Q: The target is a Matrin-type domain-containing protein from Aegilops tauschii subsp. strangulata, possibly a single domain of it: SCQEFKCEICGNHSYWGRRAYERHFKEWRHQHGMRCLGIPNTKNFNEITSIKEATALWERIQAKQGQNKWRPDLEEEYEDKDGNIYNKKTYTDLQRQGLI

The starting binder is an antibody Fv: VH: QVQLVESGGGVVQPGGSLRLSCAASGFTSDDDYMHWVRQVPGKGLEWVAIINSDGYEKYYADSVQGRFTISRDNSKKTLFLRMNSLRAEDTAVYYCAKFKGFDPYLHYWGQGTLVTVSS VL: DIQMTQSPSTLSASVGDRVTITCRASQGILNFLAWYQQKPGKAPKLLIYKASNLQSGVPSRFSGSGSGTEFTLTITSLQPEDFATYYCQQVFGMPTFGQGTKVEIK

Co-folded model of the target and the binder:
């Protein structure tokens, strides 16, 4: 019952038991690892511990959003209910229009 | 023009308590996990504690777990470290430090405050 | 936690020398490594981020290289103001520091 779960994104840190594993996606180690990868730590990335999988998913999300790339080192991030990421200007404009 | 200013250091006997403060100013709505890092004189840097932006997540180095408490008051932009059951090995300069936006590197450091634990 | 080991612990050099400081990680950290400079009585100062990116205001004689587990900081022409202690820090997991390298005048 004390199963080991490793997370590459957390620097290959081990989590012991399912509760610790499930909680860690919102905790500092994981949030920090995602920030290092340049990927916003949204619900789309829950249960993903592979750097390759996280990167692949992020590339797909960015392709869906066209040319509006989020840059975590330069801009604030905003997330809608579907997990899409926007810069401040775009989010505010869409929210004002009622589209998100 | 982010500024971090530590205070509250001093000389204390073993077993004593001390509370450090770090006044922060000049930043906006950046992600602001706040850190305490210490340095024994003549030695290297050691991470001590981390607290997230809303204060609910707190993490400690094993060497201080159970004795030190990190906290913050966001209305006053102040970070705290309460140190109980102090030992000689806790003698160090204590720095507060923070990230810049989403950049996960410690861009901002205070000048440090010295804590000396001796009889 | 990811352990960072710096070498050498102390380095004696003359003005004008090329110096190289090495930092090794206990496991792969991609390029998520920073270098800091610290002078006596002062707080550390960020020099290099993402292993090789020079922080604004840092002289071009400083450079960083490496990825995975092996990283180097190089000063190509040591200046009097460069005598200091240098620390690496990994930021891939729980941010941990190397033990430091003191660069002293020979």
């Amino acid at each position: 019952s004390c199963q080991e779960f490793k997370c590459e994104i957390c620097g290959n840190h081990s989590y012991w038991g399912r509760r610790a594993y499930e909680r860690h996606f919102k905790e500092w180690r994981h949030q920090h690892g995602m920030r290092c990868l340049g990927i916003p730590n949204t619900k789309n990335f829950n249960e993903i511990t592979s750097i390759k999988e996280a990167t692949a998913l992020w590339e797909r999300i960015q392709a869906k959003q066209g040319q509006n790339k989020w840059r975590p080192d330069l801009e604030e991030e905003y997330e809608d209910k579907d997990g899409n990421i926007y810069n401040k200007k775009t989010y505010t404009d869409l929210q004002r229009q009622g589209l998100i | 023009q982010v500024q971090l200013v530590e205070s509250g250091g001093g000389v204390v006997q073993p077993g004593g308590s001390l509370r450090l403060s770090c006044a922060a100013s000049g930043f906006t709505s950046d992600d602001d996990y706040m850190h305490w890092v210490r340095q024994v004189p003549g030695k290297g840097l050691e991470w001590v504690a981390i607290i997230n932006s809303d204060g609910y997540e707190k993490y400690y180095a094993d060497s201080v777990q159970g004795r030190f408490t990190i906290s913050r008051d966001n209305s006053k932009k102040t970070l705290f470290l309460r140190m109980n059951s102090l030992r000689a090995e806790d003698t160090a300069v204590y720095y507060c430090a923070k990230f810049k936006g989403f950049d996960p590197y410690l861009h901002y450091w205070g000048q440090g405050t010295l804590v000396t634990v001796s009889s | 936690d990811i352990q960072m080991t710096q070498s050498p612990s102390t380095l004696s050099a003359s003005v004008g020398d090329r110096v190289t400081i090495t930092c090794r990680a206990s496991q792969g950290i991609l390029n998520f490594l920073a270098w800091y400079q610290q002078k006596p009585g002062k707080a550390p100062k960020l020099l290099i981020y993402k292993a090789s990116n020079l922080q604004s205001g840092v002289p071009s004689r400083f450079s960083g290289s490496g990825s995975g587990t092996e990283f180097t900081l190089t000063i190509t022409s040591l200046q009097p103001e460069d005598f200091a202690t240098y620390y690496c820090q990994q930021v891939f997991g729980m941010p941990t520091f190397g033990q430091g390298t003191k660069v002293e005048i020979k």

Which site are we discussing?

A: It spans helical residues W28, R29, H32, M34 to L37 and I51, and loop residues E8 to G11 and G38 to N41. Binder residues carry VH or VL; unprefixed ones are the target's. Numbering runs sequentially along each chain. All structures and binding changes here come from computation, with nothing measured.

Q: What do VH F102T and VL F92I do?

A: They are predicted to be damaging. CDR-H3 and CDR-L3 each lose an aromatic ring, but neither this mutant nor the starting design has a reliable placement, so contacts offer no explanation.

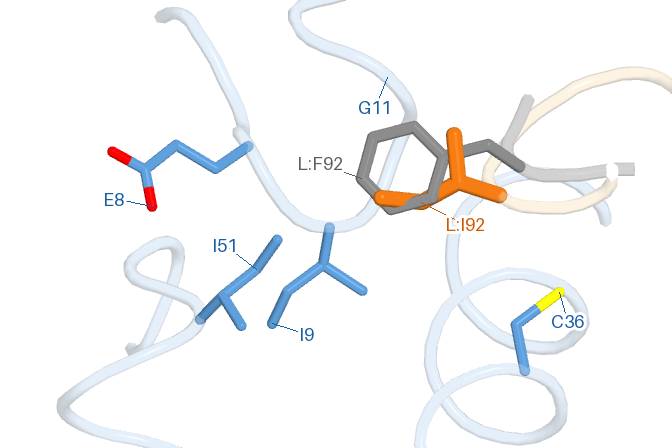
VL F92I, with the old side chain gray, the new one orange, and target E8, I9, G11, C36 and I51 blue. Each close-up shows one of several predicted models, with close polar atoms joined by dashes; the discussion ignores those that don't recur across predictions.

Q: And VL L30Q with VL G93S?

A: This mutant comes out behind in the prediction. CDR-L1 and CDR-L3 become more polar, and the binding position remains uncertain.

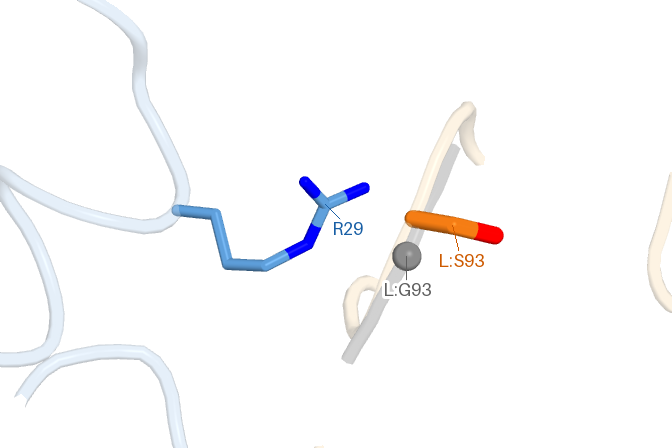
VL G93S near R29, with the old binder overlaid on the new pose.

Q: What about VH K100R?

A: It is predicted to be tolerated, with little change. The swap preserves a positive charge in CDR-H3 and leaves the placement unresolved. The starting design remains the current lead.

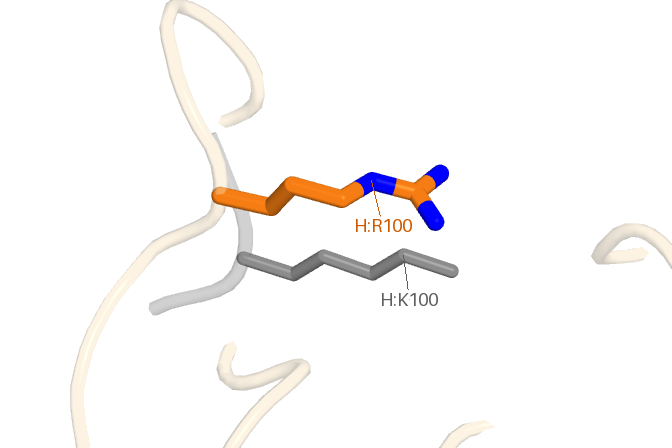
VH K100R, with no target residue near enough to draw.

Q: How does VL P95F fare?

A: The modelled interaction gets stronger, making this the current lead. The Fv now has a credible placement, with the new CDR-L3 ring against W28 and H32. Phenylalanine probably offers these aromatic side chains a broader surface than proline can.

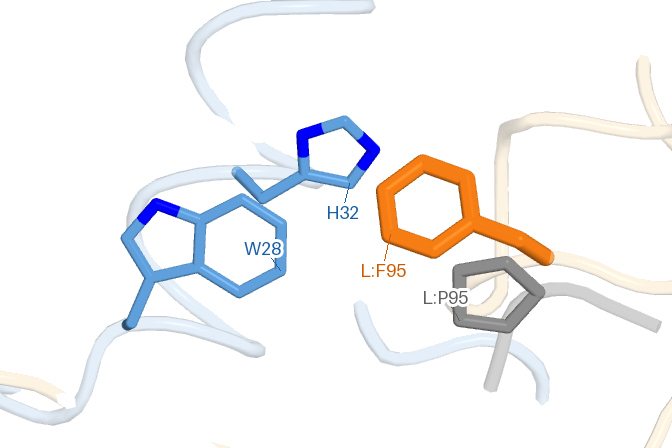
VL P95F beside W28 and H32.

Q: Suppose VH D31E, VH Y59D, VH F102L and VL L30A come together?

A: Predicted binding is about the same, so none is kept. VH E31 preserves a salt bridge to K88, while VH D59 trades tyrosine's W28 contacts for a salt bridge to R29. VH L102 only grazes L74 and E75, where phenylalanine packed, and VL A30 loses a faint L37 contact. New hydrogen bonds from the start of VL may offset the lost packing.

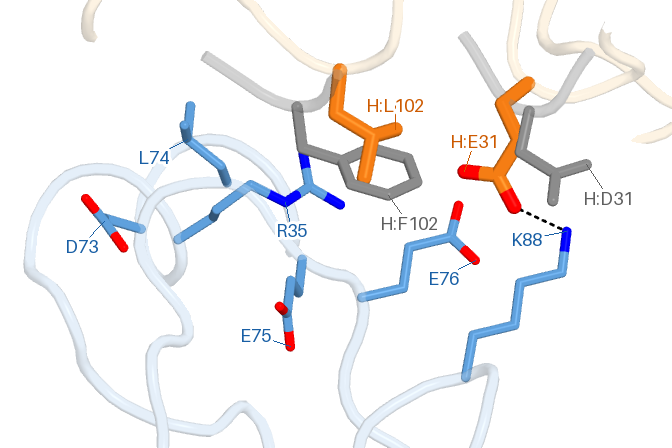
VH F102L and VH D31E with R35, L74, E75, E76 and K88.

Q: What happens with VL L30D and VL M94F?

A: They are predicted to destabilize the complex greatly. In the current lead, VL L30 brushes L37 and VL M94 lies against W28 and R29; the mutant cannot be placed reliably. A charge near L37 or a rigid ring replacing flexible methionine could be responsible.

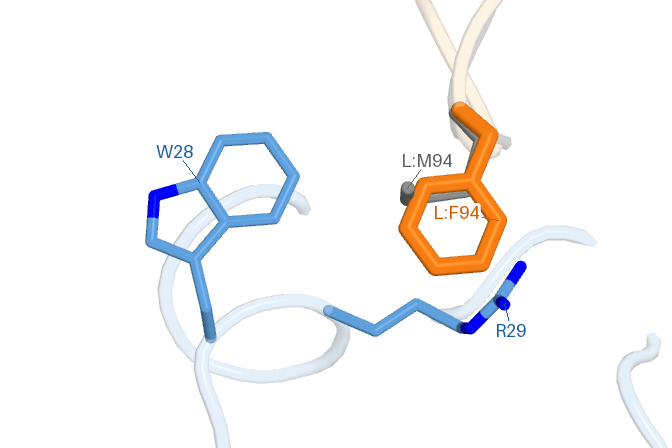
VL M94F near W28 and R29, overlaid on the earlier pose.

Q: And VH I50L, VH F102N, VL F32L and VL F92S?

A: The modelled interaction gets weaker, and the placement becomes uncertain. Beforehand, VH I50 meets W28, VH F102 meets L74 to E76, VL F32 meets C36, and VL F92 covers I9, C36, L37 and I51. Removing three rings may sacrifice too much nonpolar surface.

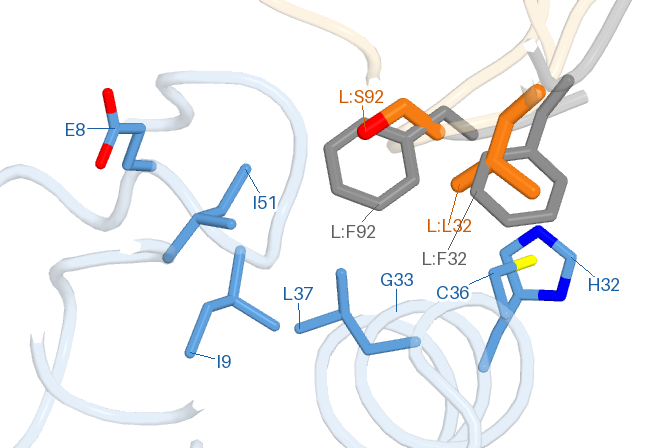
VL F92S and VL F32L with I9, H32, C36, L37 and I51.

Q: What of VL L30F with VL G93Q?

A: The pair is predicted to be damaging. VL L30 lightly touches L37, and VL G93 skims C10 and G11. Larger side chains might crowd these spots, but the mutant's structure is too uncertain to tell.

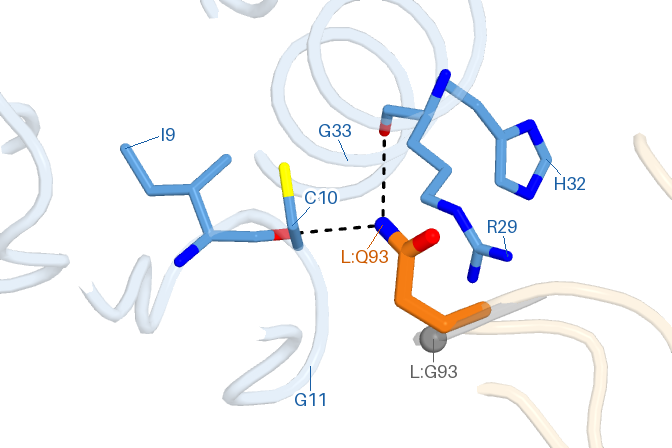
VL G93Q among C10, G11, R29 and H32.

Q: How about VH Y33Q with VL F32L?

A: This mutant comes out ahead in the prediction and becomes the current lead. In CDR-H1, VH Q33 still rests on W28 but loses tyrosine's hydrogen bond; in CDR-L1, VL L32 keeps the C36 contact. VH E57 now packs against W28 and hydrogen-bonds to its backbone. Smaller side chains may let the Fv settle better, though neither swap can be credited alone.

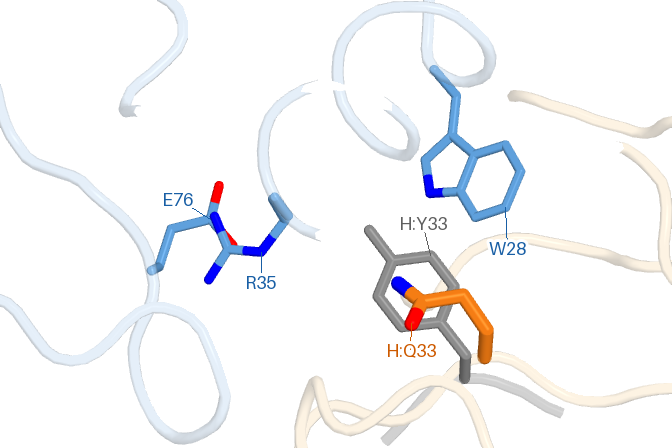
VH Y33Q with W28, R35 and E76.

Q: What does VL F95R do?

A: The modelled interaction gets much weaker. The ring against W28 and H32 is gone, as is any dependable placement. This patch seems to prefer a flat, nonpolar partner to a flexible, charged one.

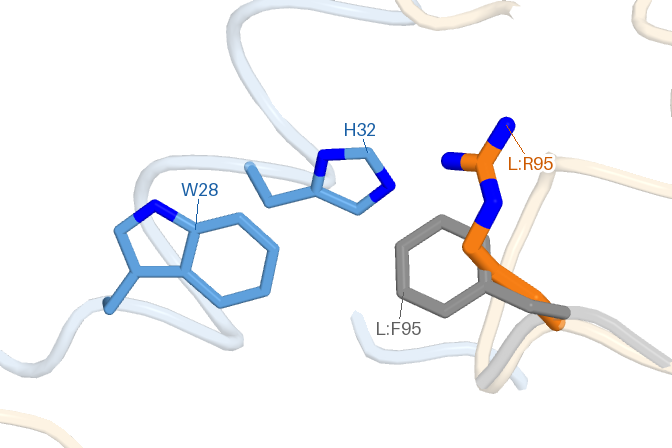
VL F95R beside W28 and H32, overlaid on the earlier pose.

Q: And VL G93V?

A: It is predicted to be advantageous and joins the current lead. Glycine only skims C10 and H32, whereas valine sits against G11. Elsewhere, VH Q33 gains a hydrogen bond to W28 and VL L30 reaches I51. VH F102 leaves E75 and E76, and VH D31 escapes the like charge of E76, so part of the benefit is probably indirect.

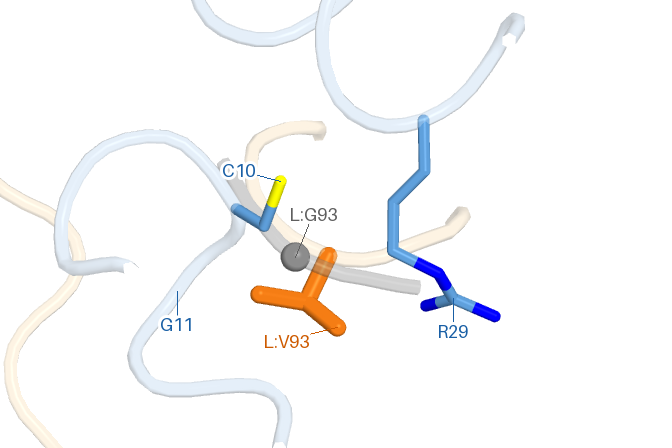
VL G93V with C10, G11 and R29.

Q: What about VH Q33A, VH P104H, VL V91T and VL F95S?

A: They come out far behind in the prediction. The Fv shifts, VH A33 loses the W28 hydrogen bond, and VL S95 gives up W28 and H32. VH H104 loses proline's light contacts with H32, R35 and C36, while VL T91 retains a backbone hydrogen bond to H32. Uncovering W28 is a plausible cause.

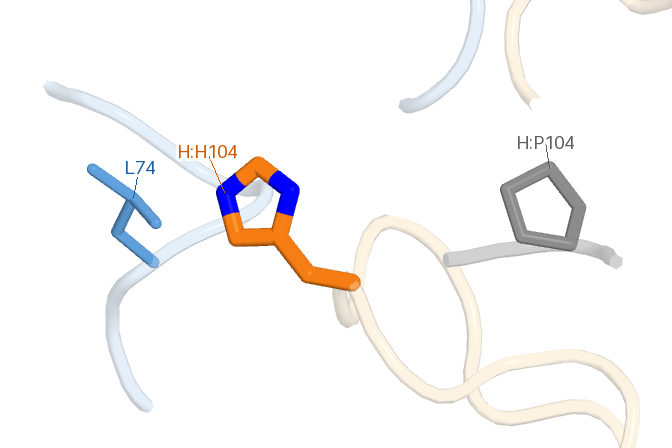
VH P104H near L74, with the old binder overlaid on the new pose.

Q: How does VL L32Y fare?

A: It is predicted to be severely damaging. Leucine sits against C36, while the tyrosine mutant has no trustworthy placement. Phenylalanine also reaches C36 in an earlier lead, so the trouble may be the hydroxyl, or less room for a ring after the intervening swaps.

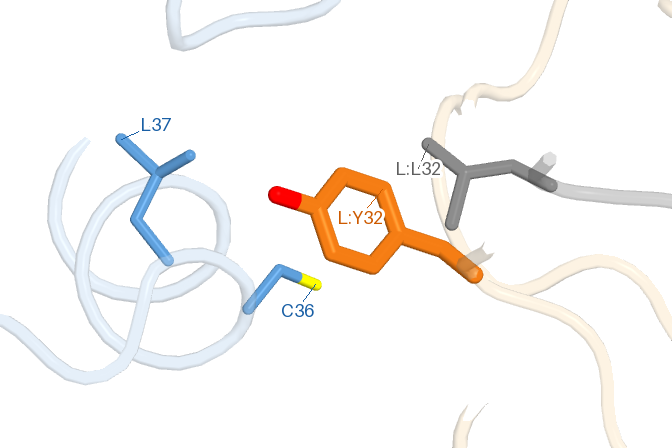
VL L32Y beside C36 and L37.

Q: And VH F102Y?

A: It is predicted to be tolerated without a clear gain, so the current lead stands. Tyrosine keeps the R35 contacts, reaches G38, I39, W70, P72 and E77, and hydrogen-bonds to the I39 backbone. Losses elsewhere, at W28 and G11, may cancel these additions.

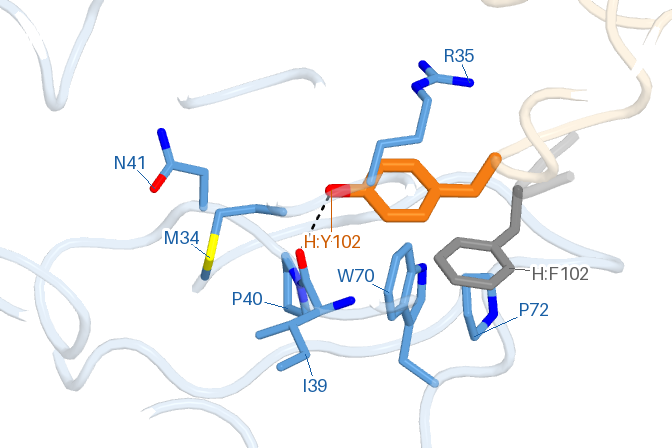
VH F102Y with R35, I39, W70 and P72, the old binder overlaid on the new pose.

Q: What about VH K100R, VH F102Y, VH D103S and VL M94L?

A: Together they are predicted to stabilize the complex, and all enter the current lead. VH Y102 again bonds to the I39 backbone, VH S103 newly brushes R35, and VH P104 packs against R35. VL L94 keeps methionine's W28 contact, while VH R100, like lysine, makes no lasting contact. VH K100R and VH F102Y each look neutral alone, suggesting that the other swaps or the combination matter.

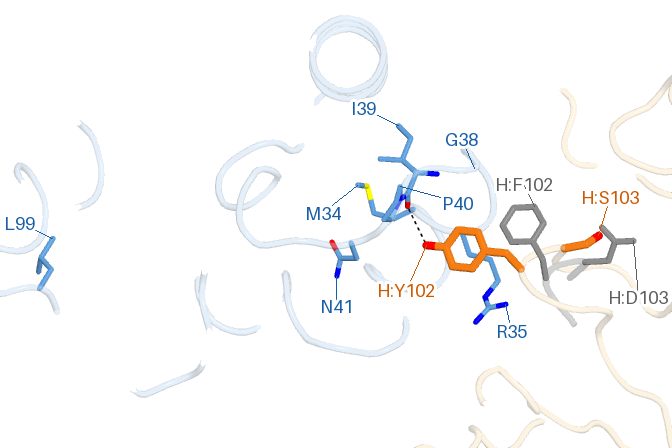
VH F102Y and VH D103S with R35, G38, I39 and P40.

Q: And VL F92H with VL F95L?

A: The modelled interaction gets weaker, so neither is kept. VL H92 retains G11 and adds a hydrogen bond to the I9 backbone, but VL L95 loses W28 and H32, and VL L30 leaves I51. The lost packing probably outweighs the new bond.

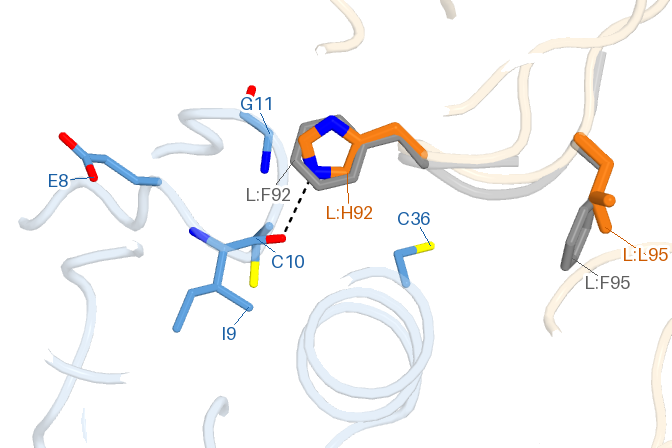
VL F92H and VL F95L with I9, G11 and C36, the old binder overlaid on the new pose.

Q: Which design is best overall?

A: The one carrying VH Y33Q, VH K100R, VH F102Y, VH D103S, VL F32L, VL G93V, VL M94L and VL P95F. It comes out far ahead of the start in the prediction, with a confidently modelled interface: VH: QVQLVESGGGVVQPGGSLRLSCAASGFTSDDDQMHWVRQVPGKGLEWVAIINSDGYEKYYADSVQGRFTISRDNSKKTLFLRMNSLRAEDTAVYYCAKFRGYSPYLHYWGQGTLVTVSS VL: DIQMTQSPSTLSASVGDRVTITCRASQGILNLLAWYQQKPGKAPKLLIYKASNLQSGVPSRFSGSGSGTEFTLTITSLQPEDFATYYCQQVFVLFTFGQGTKVEIK

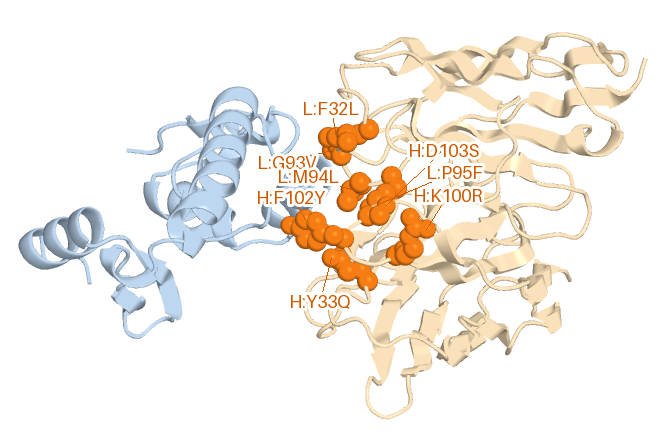
The final complex, with the target pale blue, the binder pale orange and changed side chains as orange spheres.

Q: So what does this target want from a binder?

A: The predictions favor phenylalanine at VL 95 against W28 and H32, with VH Q33 hydrogen-bonding to W28 and VH I50, VH E57, VH Y59 and VL L94 packed around it. They favor compact nonpolar side chains nearby: leucine at VL 32 for C36, valine at VL 93, and leucine at VL 30 for I51. R35 takes a salt bridge from VH D31 and packing from CDR-H3, where VH Y102 also reaches the I39 backbone.

They disfavor arginine at VL 95 and tyrosine at VL 32. Combined swaps also suggest, less directly, avoiding smaller or more polar replacements for VL F92 and VL F95, and not trading packing at W28 for contacts elsewhere.